The surface this binder covered, on a TIGR02453 family protein from Pseudomonadota, was a sheet of strands bearing aromatic and aliphatic side chains, bordered by loops rich in charged residues.

The target sequence: MAAYFDKELFTFLKQLKKNNNREWFLRHKTLYEDKVKEPLLDFISDLRPHLLKICANLKVSAKSNGGSLLRIYRDTRFAKDKIPYKTNAGLHFPYIPVNQGIHAPGFYLHLEPNSSFAAAGSWHPDPTSLFKIRTLILEKPKKWEKILKKKIPLEGGSLARAPRGFDPHHPLIDDLKRKDFITSISFTETQVCSSTFLQQYIKACKQMEPLMDFLIEAITTSKKLF

The starting design, a helical minibinder of 79 residues: MTAEEKIDELDKKYYKQQKFMYAALKKASSKKERRFIIFYIFILDDEGAYKRSEIRRESGGDDDDEDEDEEEEEEMEER

A model of the two together, with the target as the first chain:
């Protein structure tokens, strides 16, 4: 099987960082399309059946616009800097049945020189989803603890105090205080450019799947308040 | 509602989300937390751009795959 990516992807991103302006990008747009965009669309297409077996009901779409591939253009209206282009390439595969936008549980791939990674989980779930996740931790603590033992550390922020309605002395209080439920697995450029990178990414997603399954179960389960 | 009114409503919602995300970025304490917030800012950017192009297409625009690229570059030129 041929590699999807070669070092020219990372060379392009490095050169874009040094020459981050509209004139340079337009002159090199064919290189972006050939070495970054089209290989990523091919990767998404081949990934789709495997990722959907890991986790059903994800958005996995190899479209130039409105699909899983993030666009290269930045919206700088609210940014401190006015640099027009992203210097990374990103894929986003959210769970779509509950339509929570950026807060939905999802799988991610981020390609950037010296900072490439797979990720999964939910960043800043809305208050209803957060309550449901915490409730499921209390209802199925052994299932939650198995996720923690996978040695893929959870990242992100936590509350200073116990959330309202939860026992501050509970043995899992540090987990109940979490605001974010995200994990990541890093890749080297050699791994990304390998002919086995698709399998490496699938393996990473399988490692993160227990977290995704737990989050999806929590947000999709109807809870009856007594 | 006109396309311009729909885009204005979309941009008001987008503005609130972007402001929240940049405030979270300012408070972030680690490189890993910062890179996740930046990644989510990029997801939000992409969603907004796609929704704007959808509104324009619904108001009688052409197939926007090529036009969308031109629109993005024109928007960057304005500001």
């Amino acid at each position: 099987m041929a590699a999807y990516f070669d070092k020219e992807l990372f060379t392009f991103l490095k050169q874009l960082k040094k020459n981050n302006n509209r004139e340079w990008f337009l002159r090199h747009k064919t290189l972006y399309e050939d070495k970054v965009k089209e290989p990523l669309l091919d990767f998404i297409s081949d990934l789709r059946p495997h990722l959907l077996k890991i986790c059903a009901n994800l958005k996995v779409s190899a479209k130039s616009n409105g699909g899983s591939l993030l666009r290269i253009y930045r919206d700088t209206r609210f940014a401190k800097d006015k640099i027009p282009y992203k210097t990374n390439a990103g894929l986003h595969f959210p769970y779509i049945p509950v339509n929570q936008g950026i807060h939905a549980p999802g799988f991610y791939l981020h390609l950037e020189p010296n900072s490439s990674f797979a990720a999964a989980g939910s960043w800043h779930p809305d208050p209803t989803s957060l309550f449901k996740i915490r409730t499921l931790i209390l209802e199925k603590p052994k299932k939650w603890e198995k996720i923690l033992k996978k040695k893929i550390p959870l990242e992100g922020g936590s509350l200073a105090r116990a959330p309202r309605g939860f026992d501050p002395h509970h043995p899992l209080i540090d987990d109940l205080k979490r605001k974010d439920f995200i994990t990541s697995i890093s890749f080297t450029e050699t791994q990304v450019c390998s002919s086995t990178f698709l399998q490496q990414y699938i393996k990473a997603c399988k490692q993160m799947e227990p977290l995704m399954d737990f989050l999806i179960e929590a947000i999709t389960t109807s809870k009856k308040l007594f | 509602m006109t396309a311009e009114e729909k885009i204005d409503e979309l941009d008001k919602k987008y503005y609130k989300q972007q402001k929240f995300m940049y405030a979270a970025l300012k408070k972030a304490s680690s490189k890993k937390e910062r890179r996740f917030i930046i990644f989510y800012i990029f997801i939000l950017d992409d969603e907004g751009a796609y929704k704007r192009s959808e509104i324009r297409r619904e108001s009688g625009g052409d197939d926007d795959d090529e036009d969308e690229d031109e629109e993005e570059e024109e928007e960057m030129e304005e500001r």

Every structure and effect on binding here was a model's prediction, and nothing was measured.

## Trial 1

We begin with Tyr15Ile/Ile37Glu/Phe39Trp/Glu77Gln. The binder's Phe39 lay against the target's sheet, while Tyr15, Ile37 and Glu77 touched target Phe78, Trp123 and Arg22, respectively. This variant's predicted binding was weaker than that of the starting design, our running best. Trp39 added target Leu91, and Glu37 hydrogen-bonded to target His124. Crowding the sheet or partly burying a charge may have outweighed those gains.

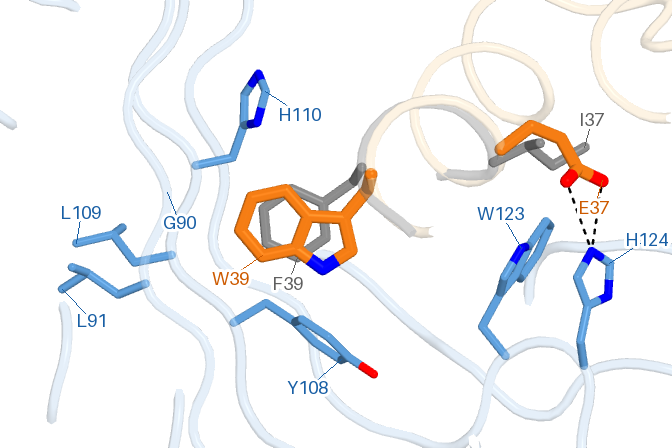
Phe39Trp and Ile37Glu, old side chains gray and new ones orange, with target residues including Tyr108 and Trp123 in blue. The close-ups each come from a single predicted structure, whose polar contacts are dashed; the description keeps to bonds found in a majority of the models.

## Trial 2

Glu72His replaced a loop residue salt-bridged to target Arg71. The binder bearing it was predicted to engage about as tightly as the running best. Histidine settled against target Tyr73, Pro84 and Tyr85, perhaps offsetting the lost bridge.

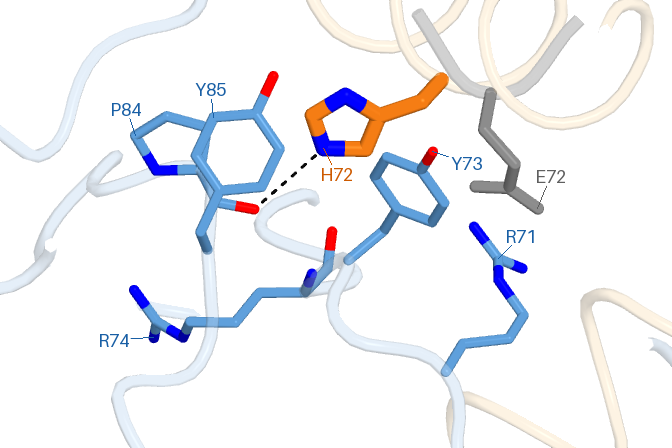
Glu72His with target Arg71, Tyr73 and Tyr85.

## Trial 3

Tyr22Trp enlarged a first-helix ring resting on target Phe78 and Ala79. It seemed inconsequential for predicted binding. Tryptophan merely grazed target Arg74, suggesting that the old packing contributed little.

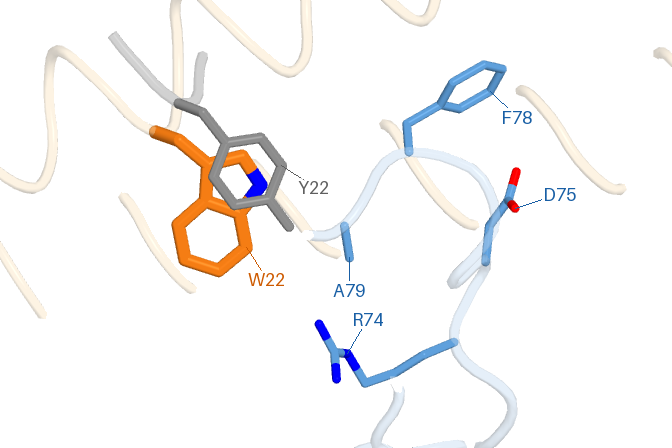
Tyr22Trp with target Arg74, Phe78 and Ala79.

## Trial 4

Phe42Lys removed a second-helix ring lying against target Arg74, Lys86 and Asn88. With it, the modelled binder held the target less firmly. Lysine hydrogen-bonded to target Asn88 and His110, but probably paid for bringing positive charge into an already positive neighborhood.

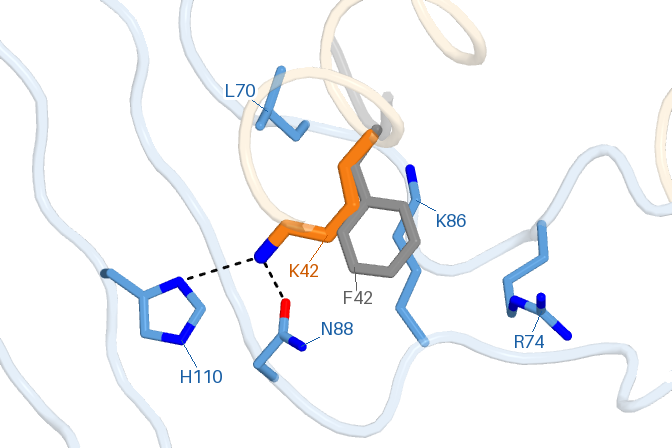
Phe42Lys with target Lys86, Asn88 and His110.

## Trial 5

Glu77Asp shortened a fourth-helix residue touching target Arg22. Computed binding was on par with that of the running best. Aspartate found no lasting partner, so this peripheral contact appeared dispensable.

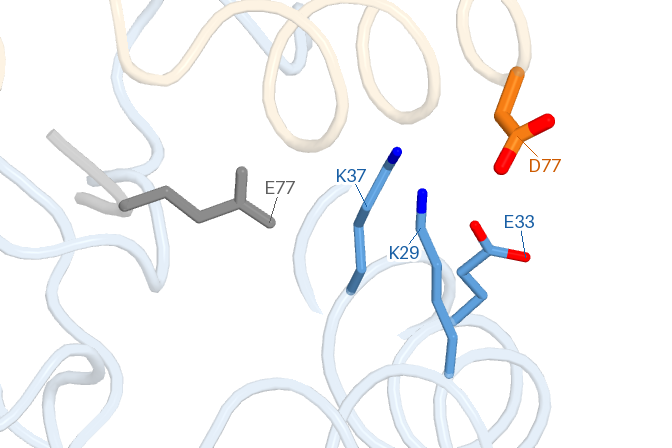
Glu77Asp, the old binder overlaid on the new pose, with target Lys29, Glu33 and Lys37.

## Trial 6

Tyr40Ile altered a second-helix residue that sat among target Ile102, Tyr108 and Trp123, hydrogen-bonding to Tyr108. This binder was predicted to engage more tightly than the running best, and the change was carried forward. Isoleucine kept those neighbors without the hydrogen bond, and binder Phe39 reached target Phe117. A compact nonpolar side chain probably fitted this hydrophobic patch better.

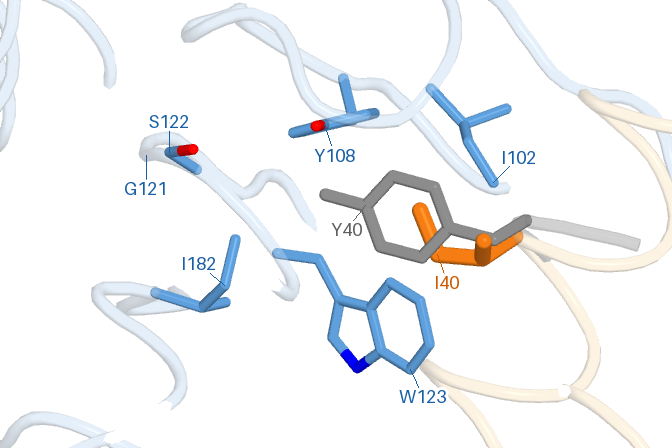
Tyr40Ile with target Ile102, Tyr108 and Trp123.

## Trial 7

Glu33Asp shortened a second-helix acid beside target Gly156 and Asp180. It seemed to leave predicted binding about the same. Aspartate hydrogen-bonded to the Gly156 backbone but approached target Glu155, apparently trading one repulsion for another.

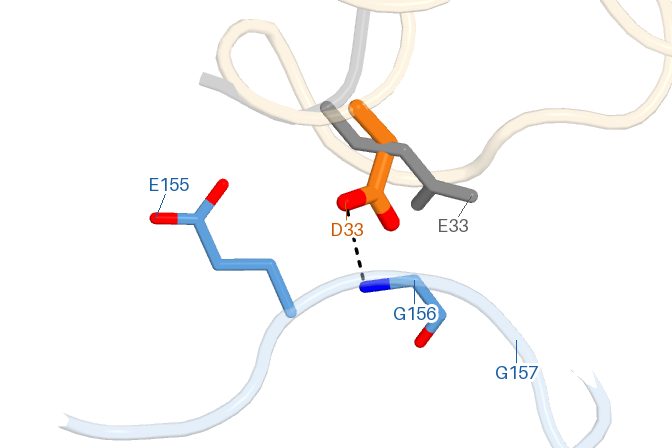
Glu33Asp with target Glu155 and Gly156.

## Trial 8

Next came Gln18His/Glu33Asp/Asp46Tyr/Arg52Gly. In the second helix, Asp46 touched target Leu70 and hydrogen-bonded to the backbone of target Arg71. Binder Gln18, Glu33 and Arg52 lay near target Phe78, Gly156 and Arg77, respectively. With these changes, the modelled binder held on far less firmly. Tyr46 bonded instead to the target backbone at Gly66 and Gly67, and binder Ile40 lost target Tyr108. The bulky ring may have displaced the helix, although it was never tried alone.

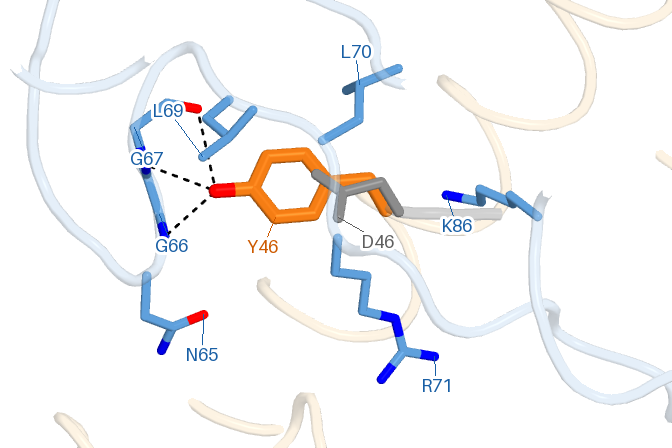
Asp46Tyr with target Gly66, Gly67 and Arg71.

## Trial 9

In Tyr15Arg/Phe36Trp/Glu68Asn/Glu75Ile, the best-connected residue replaced was second-helix Phe36, nestled among target Tyr108, Phe117, Ala119, Trp123 and Ile182. Binder Tyr15 touched target Phe78, and the glutamates made little or no contact. Predicted binding was weaker than that of the running best. Trp36 hydrogen-bonded to target Glu155 but lost Phe117 and Trp123. Perhaps it was too large, though the other changes could share the blame.

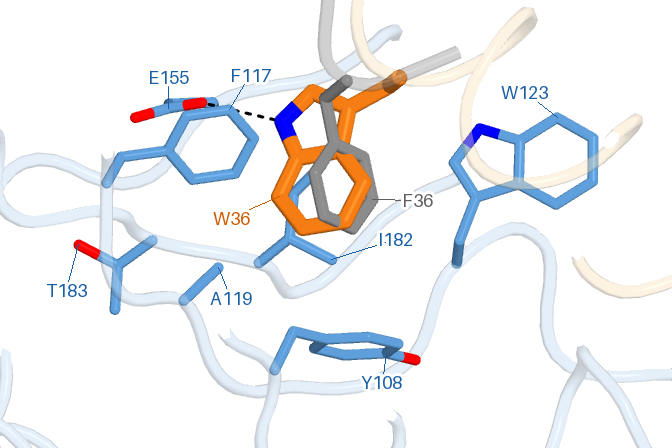
Phe36Trp with target Phe117, Trp123 and Glu155.

## Trial 10

Tyr14Arg/Ile43Thr/Leu44Phe/Glu78Ser changed two largely idle positions and two second-helix neighbors. Ile43 touched target Leu70, His92, Ile102 and Tyr108, and Leu44 shared Ile102. This binder was expected to engage about as tightly as the running best. Thr43 lost target Leu70 and Tyr108, Phe44 stayed on Ile102, and binder Asp46 gained a salt bridge to target Lys86. Gains and losses may have cancelled.

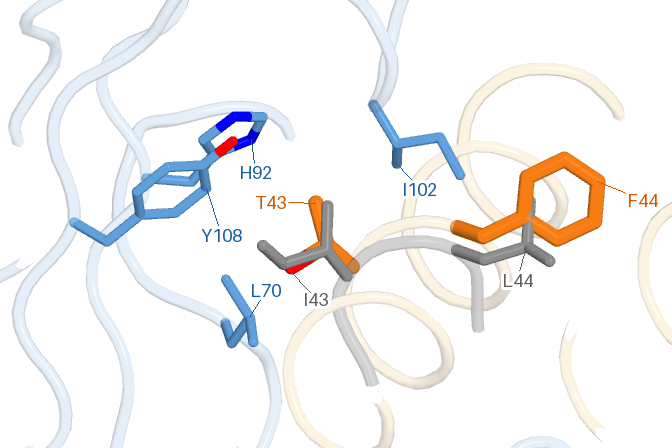
Ile43Thr and Leu44Phe with target Leu70, His92 and Ile102.

## Trial 11

Tyr22Trp/Ile43Phe/Asp45Glu/Glu78Leu revisited Tyr22, the pocket-filling Ile43 and the unengaged Glu78. It also lengthened second-helix Asp45, which lay against target Arg74 and Asp75. The combination seemed unfavorable to predicted binding. Glu45 formed a salt bridge with Arg74, but Phe43 lost target Tyr108, and binder Phe39 lost target Leu109 and His110. The larger residue at 43 may have lifted the helix off the sheet.

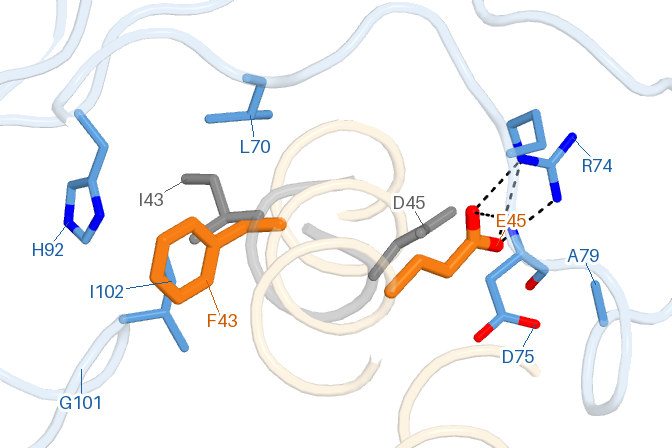
Ile43Phe and Asp45Glu with target Arg74, His92 and Ile102.

## Trial 12

Phe42Gly/Glu72His/Glu75Leu/Arg79Gln removed the ring beside target Arg74, Lys86 and Asn88. In the binder's tail, Glu72 touched target Tyr73, Glu75 was free, and Arg79 faced target Arg77. The modelled binder held the target about as firmly as before. Gly42 hydrogen-bonded through its backbone to Lys86, while Leu75 and Gln79 met the target loop spanning Asp75 to Arg77. Either the ring was dispensable or the tail compensated.

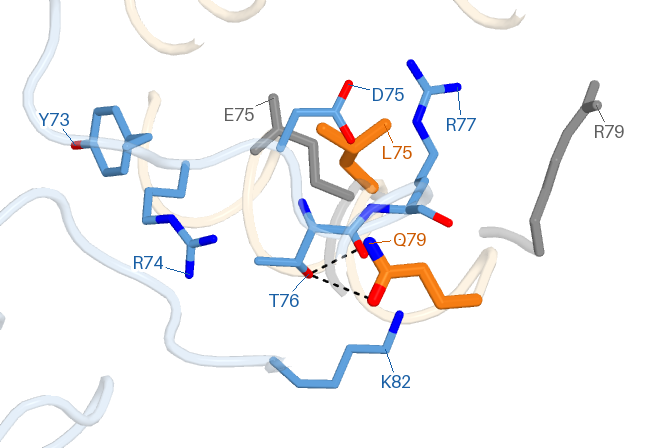
Arg79Gln and Glu75Leu with target Asp75, Thr76 and Arg77.

## Trial 13

Ile43Pro/Asp69Asn/Glu71Phe/Glu75Ser replaced the isoleucine facing target His92 and Tyr108, along with three acids making little or no contact. Predicted binding was far weaker than that of the running best. No reliable pose emerged, so contacts could not explain the result. Proline, which lacks a backbone amide hydrogen, plausibly disrupted the second helix.

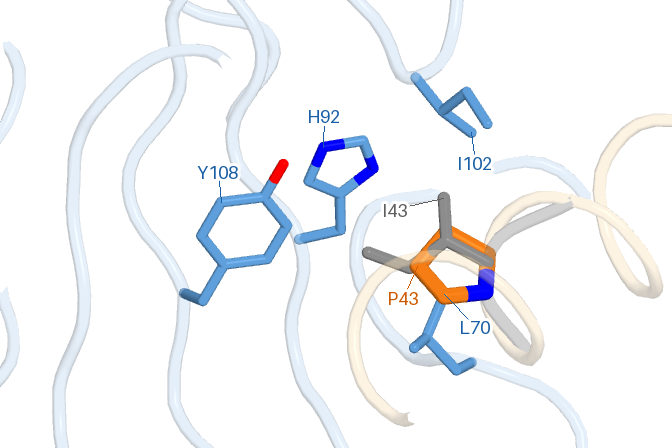
Ile43Pro with target Leu70, His92 and Tyr108.

## Trial 14

Asp46Glu lengthened the acid bonded to the backbone of target Arg71. This binder was predicted to engage less tightly than the running best. Glutamate kept that bond and added a salt bridge to Arg71, but binder Asp45 lost its hydrogen bond to the backbone of target Asp75. The extra length probably disturbed a close fit.

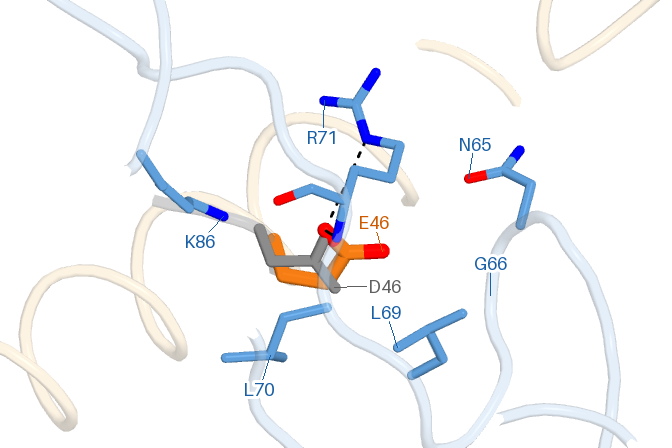
Asp46Glu with target Leu70, Arg71 and Lys86.

## Trial 15

Glu72His returned alone, now in the Ile40 design, where the glutamate rested on target Tyr73. It seemed inconsequential for computed binding. Histidine made no persistent contact this time, suggesting that this loop position mattered little.

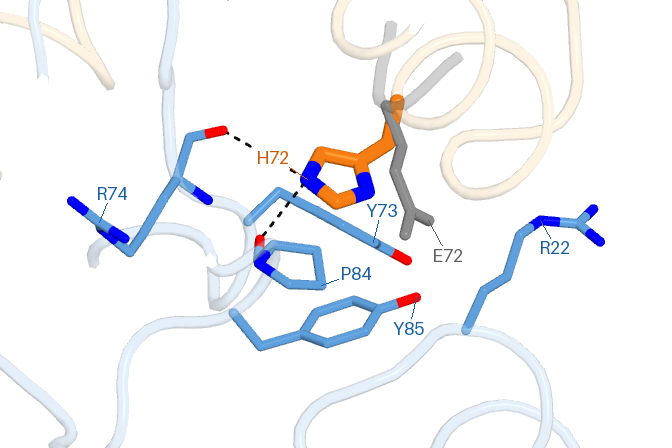
Glu72His with target Arg22, Tyr73 and Tyr85.

## Trial 16

Tyr15Lys replaced a first-helix ring leaning on target Phe78. With it, the modelled binder held the target about as firmly as the running best. Lysine still touched Phe78, so its hydrocarbon stem presumably sufficed.

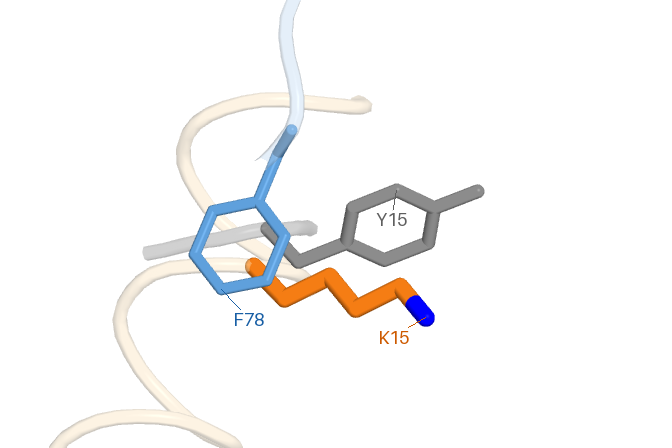
Tyr15Lys with target Phe78.

## Trial 17

Ile43Thr now came alone, at the position surrounded by target Leu70, His92, Ile102 and Tyr108. Predicted binding was far weaker than that of the running best. Threonine again lost Leu70 and Tyr108, and binder Phe39 lost some sheet contacts. A smaller, polar side chain probably underfilled the pocket. Its companions in trial 10, possibly Leu44Phe, had apparently masked that cost.

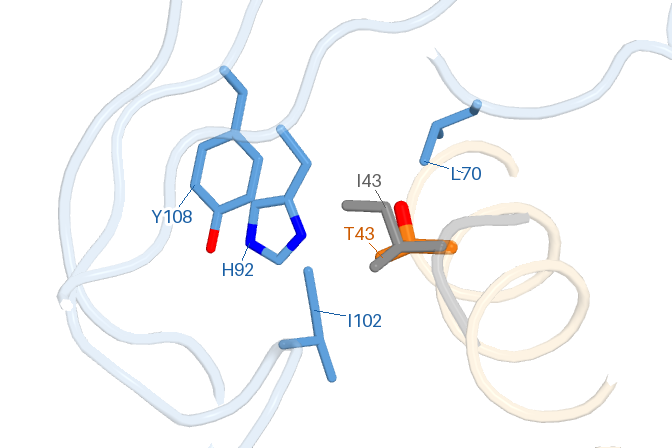
Ile43Thr with target Leu70, His92, Ile102 and Tyr108.

## Trial 18

Met21Leu/Asp45Glu/Glu71Thr/Glu72His changed first-helix Met21, which touched target Trp123, and Asp45, which bonded to the backbone of target Asp75 close to its negative charge. Binder Glu71 was free, and Glu72 touched target Tyr73. This binder was predicted to engage more tightly than the running best, and all four changes were kept.

Leu21 added target Ile102, while Thr71 and His72 only brushed the target. Glu45 kept the backbone bond, escaped the like charge and formed a salt bridge with target Arg74. Elsewhere, binder Tyr22 hydrogen-bonded to that arginine, and binder Asp46 paired with target Lys86. Better packing and charge pairing probably helped, but no single change could be credited, and Asp45Glu had also appeared in the unfavorable trial 11.

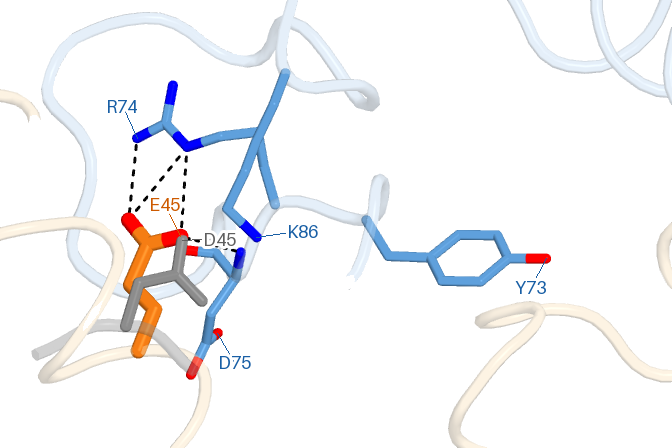
Asp45Glu with target Arg74, Asp75 and Lys86.

## What the predictions favored

The best design overall carried Met21Leu/Tyr40Ile/Asp45Glu/Glu71Thr/Glu72His: MTAEEKIDELDKKYYKQQKFLYAALKKASSKKERRFIIFIIFILEDEGAYKRSEIRRESGGDDDDEDEDETHEEEMEER

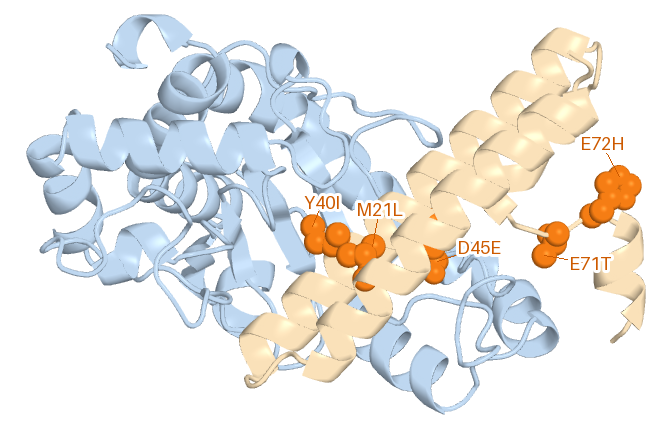
The final complex, target pale blue and binder pale orange, with side chains that differ from the start as orange spheres.

The predictions favored a second helix presenting closely fitted nonpolar side chains to the target's sheet and adjoining loops: phenylalanine at binder positions 36 and 39, and isoleucine at 40 and 43. Of these, Ile40 was the one improvement traced to a single change. Along the charged rim they favored a short aspartate at 46 and an uncharged residue at 42, with glutamate at 45 and leucine at 21 supported only as part of a group. Binder positions 15, 22, 33, 72 and 77 tolerated the single changes tried.

The things to avoid were lysine at 42, longer side chains at 46 and an uncompensated threonine at 43. Combined changes also argued, less directly, against tryptophan at 36 or 39 and phenylalanine or proline at 43. On this surface, predicted binding seemed to depend more on a snug fit than on an extra hydrogen bond or salt bridge.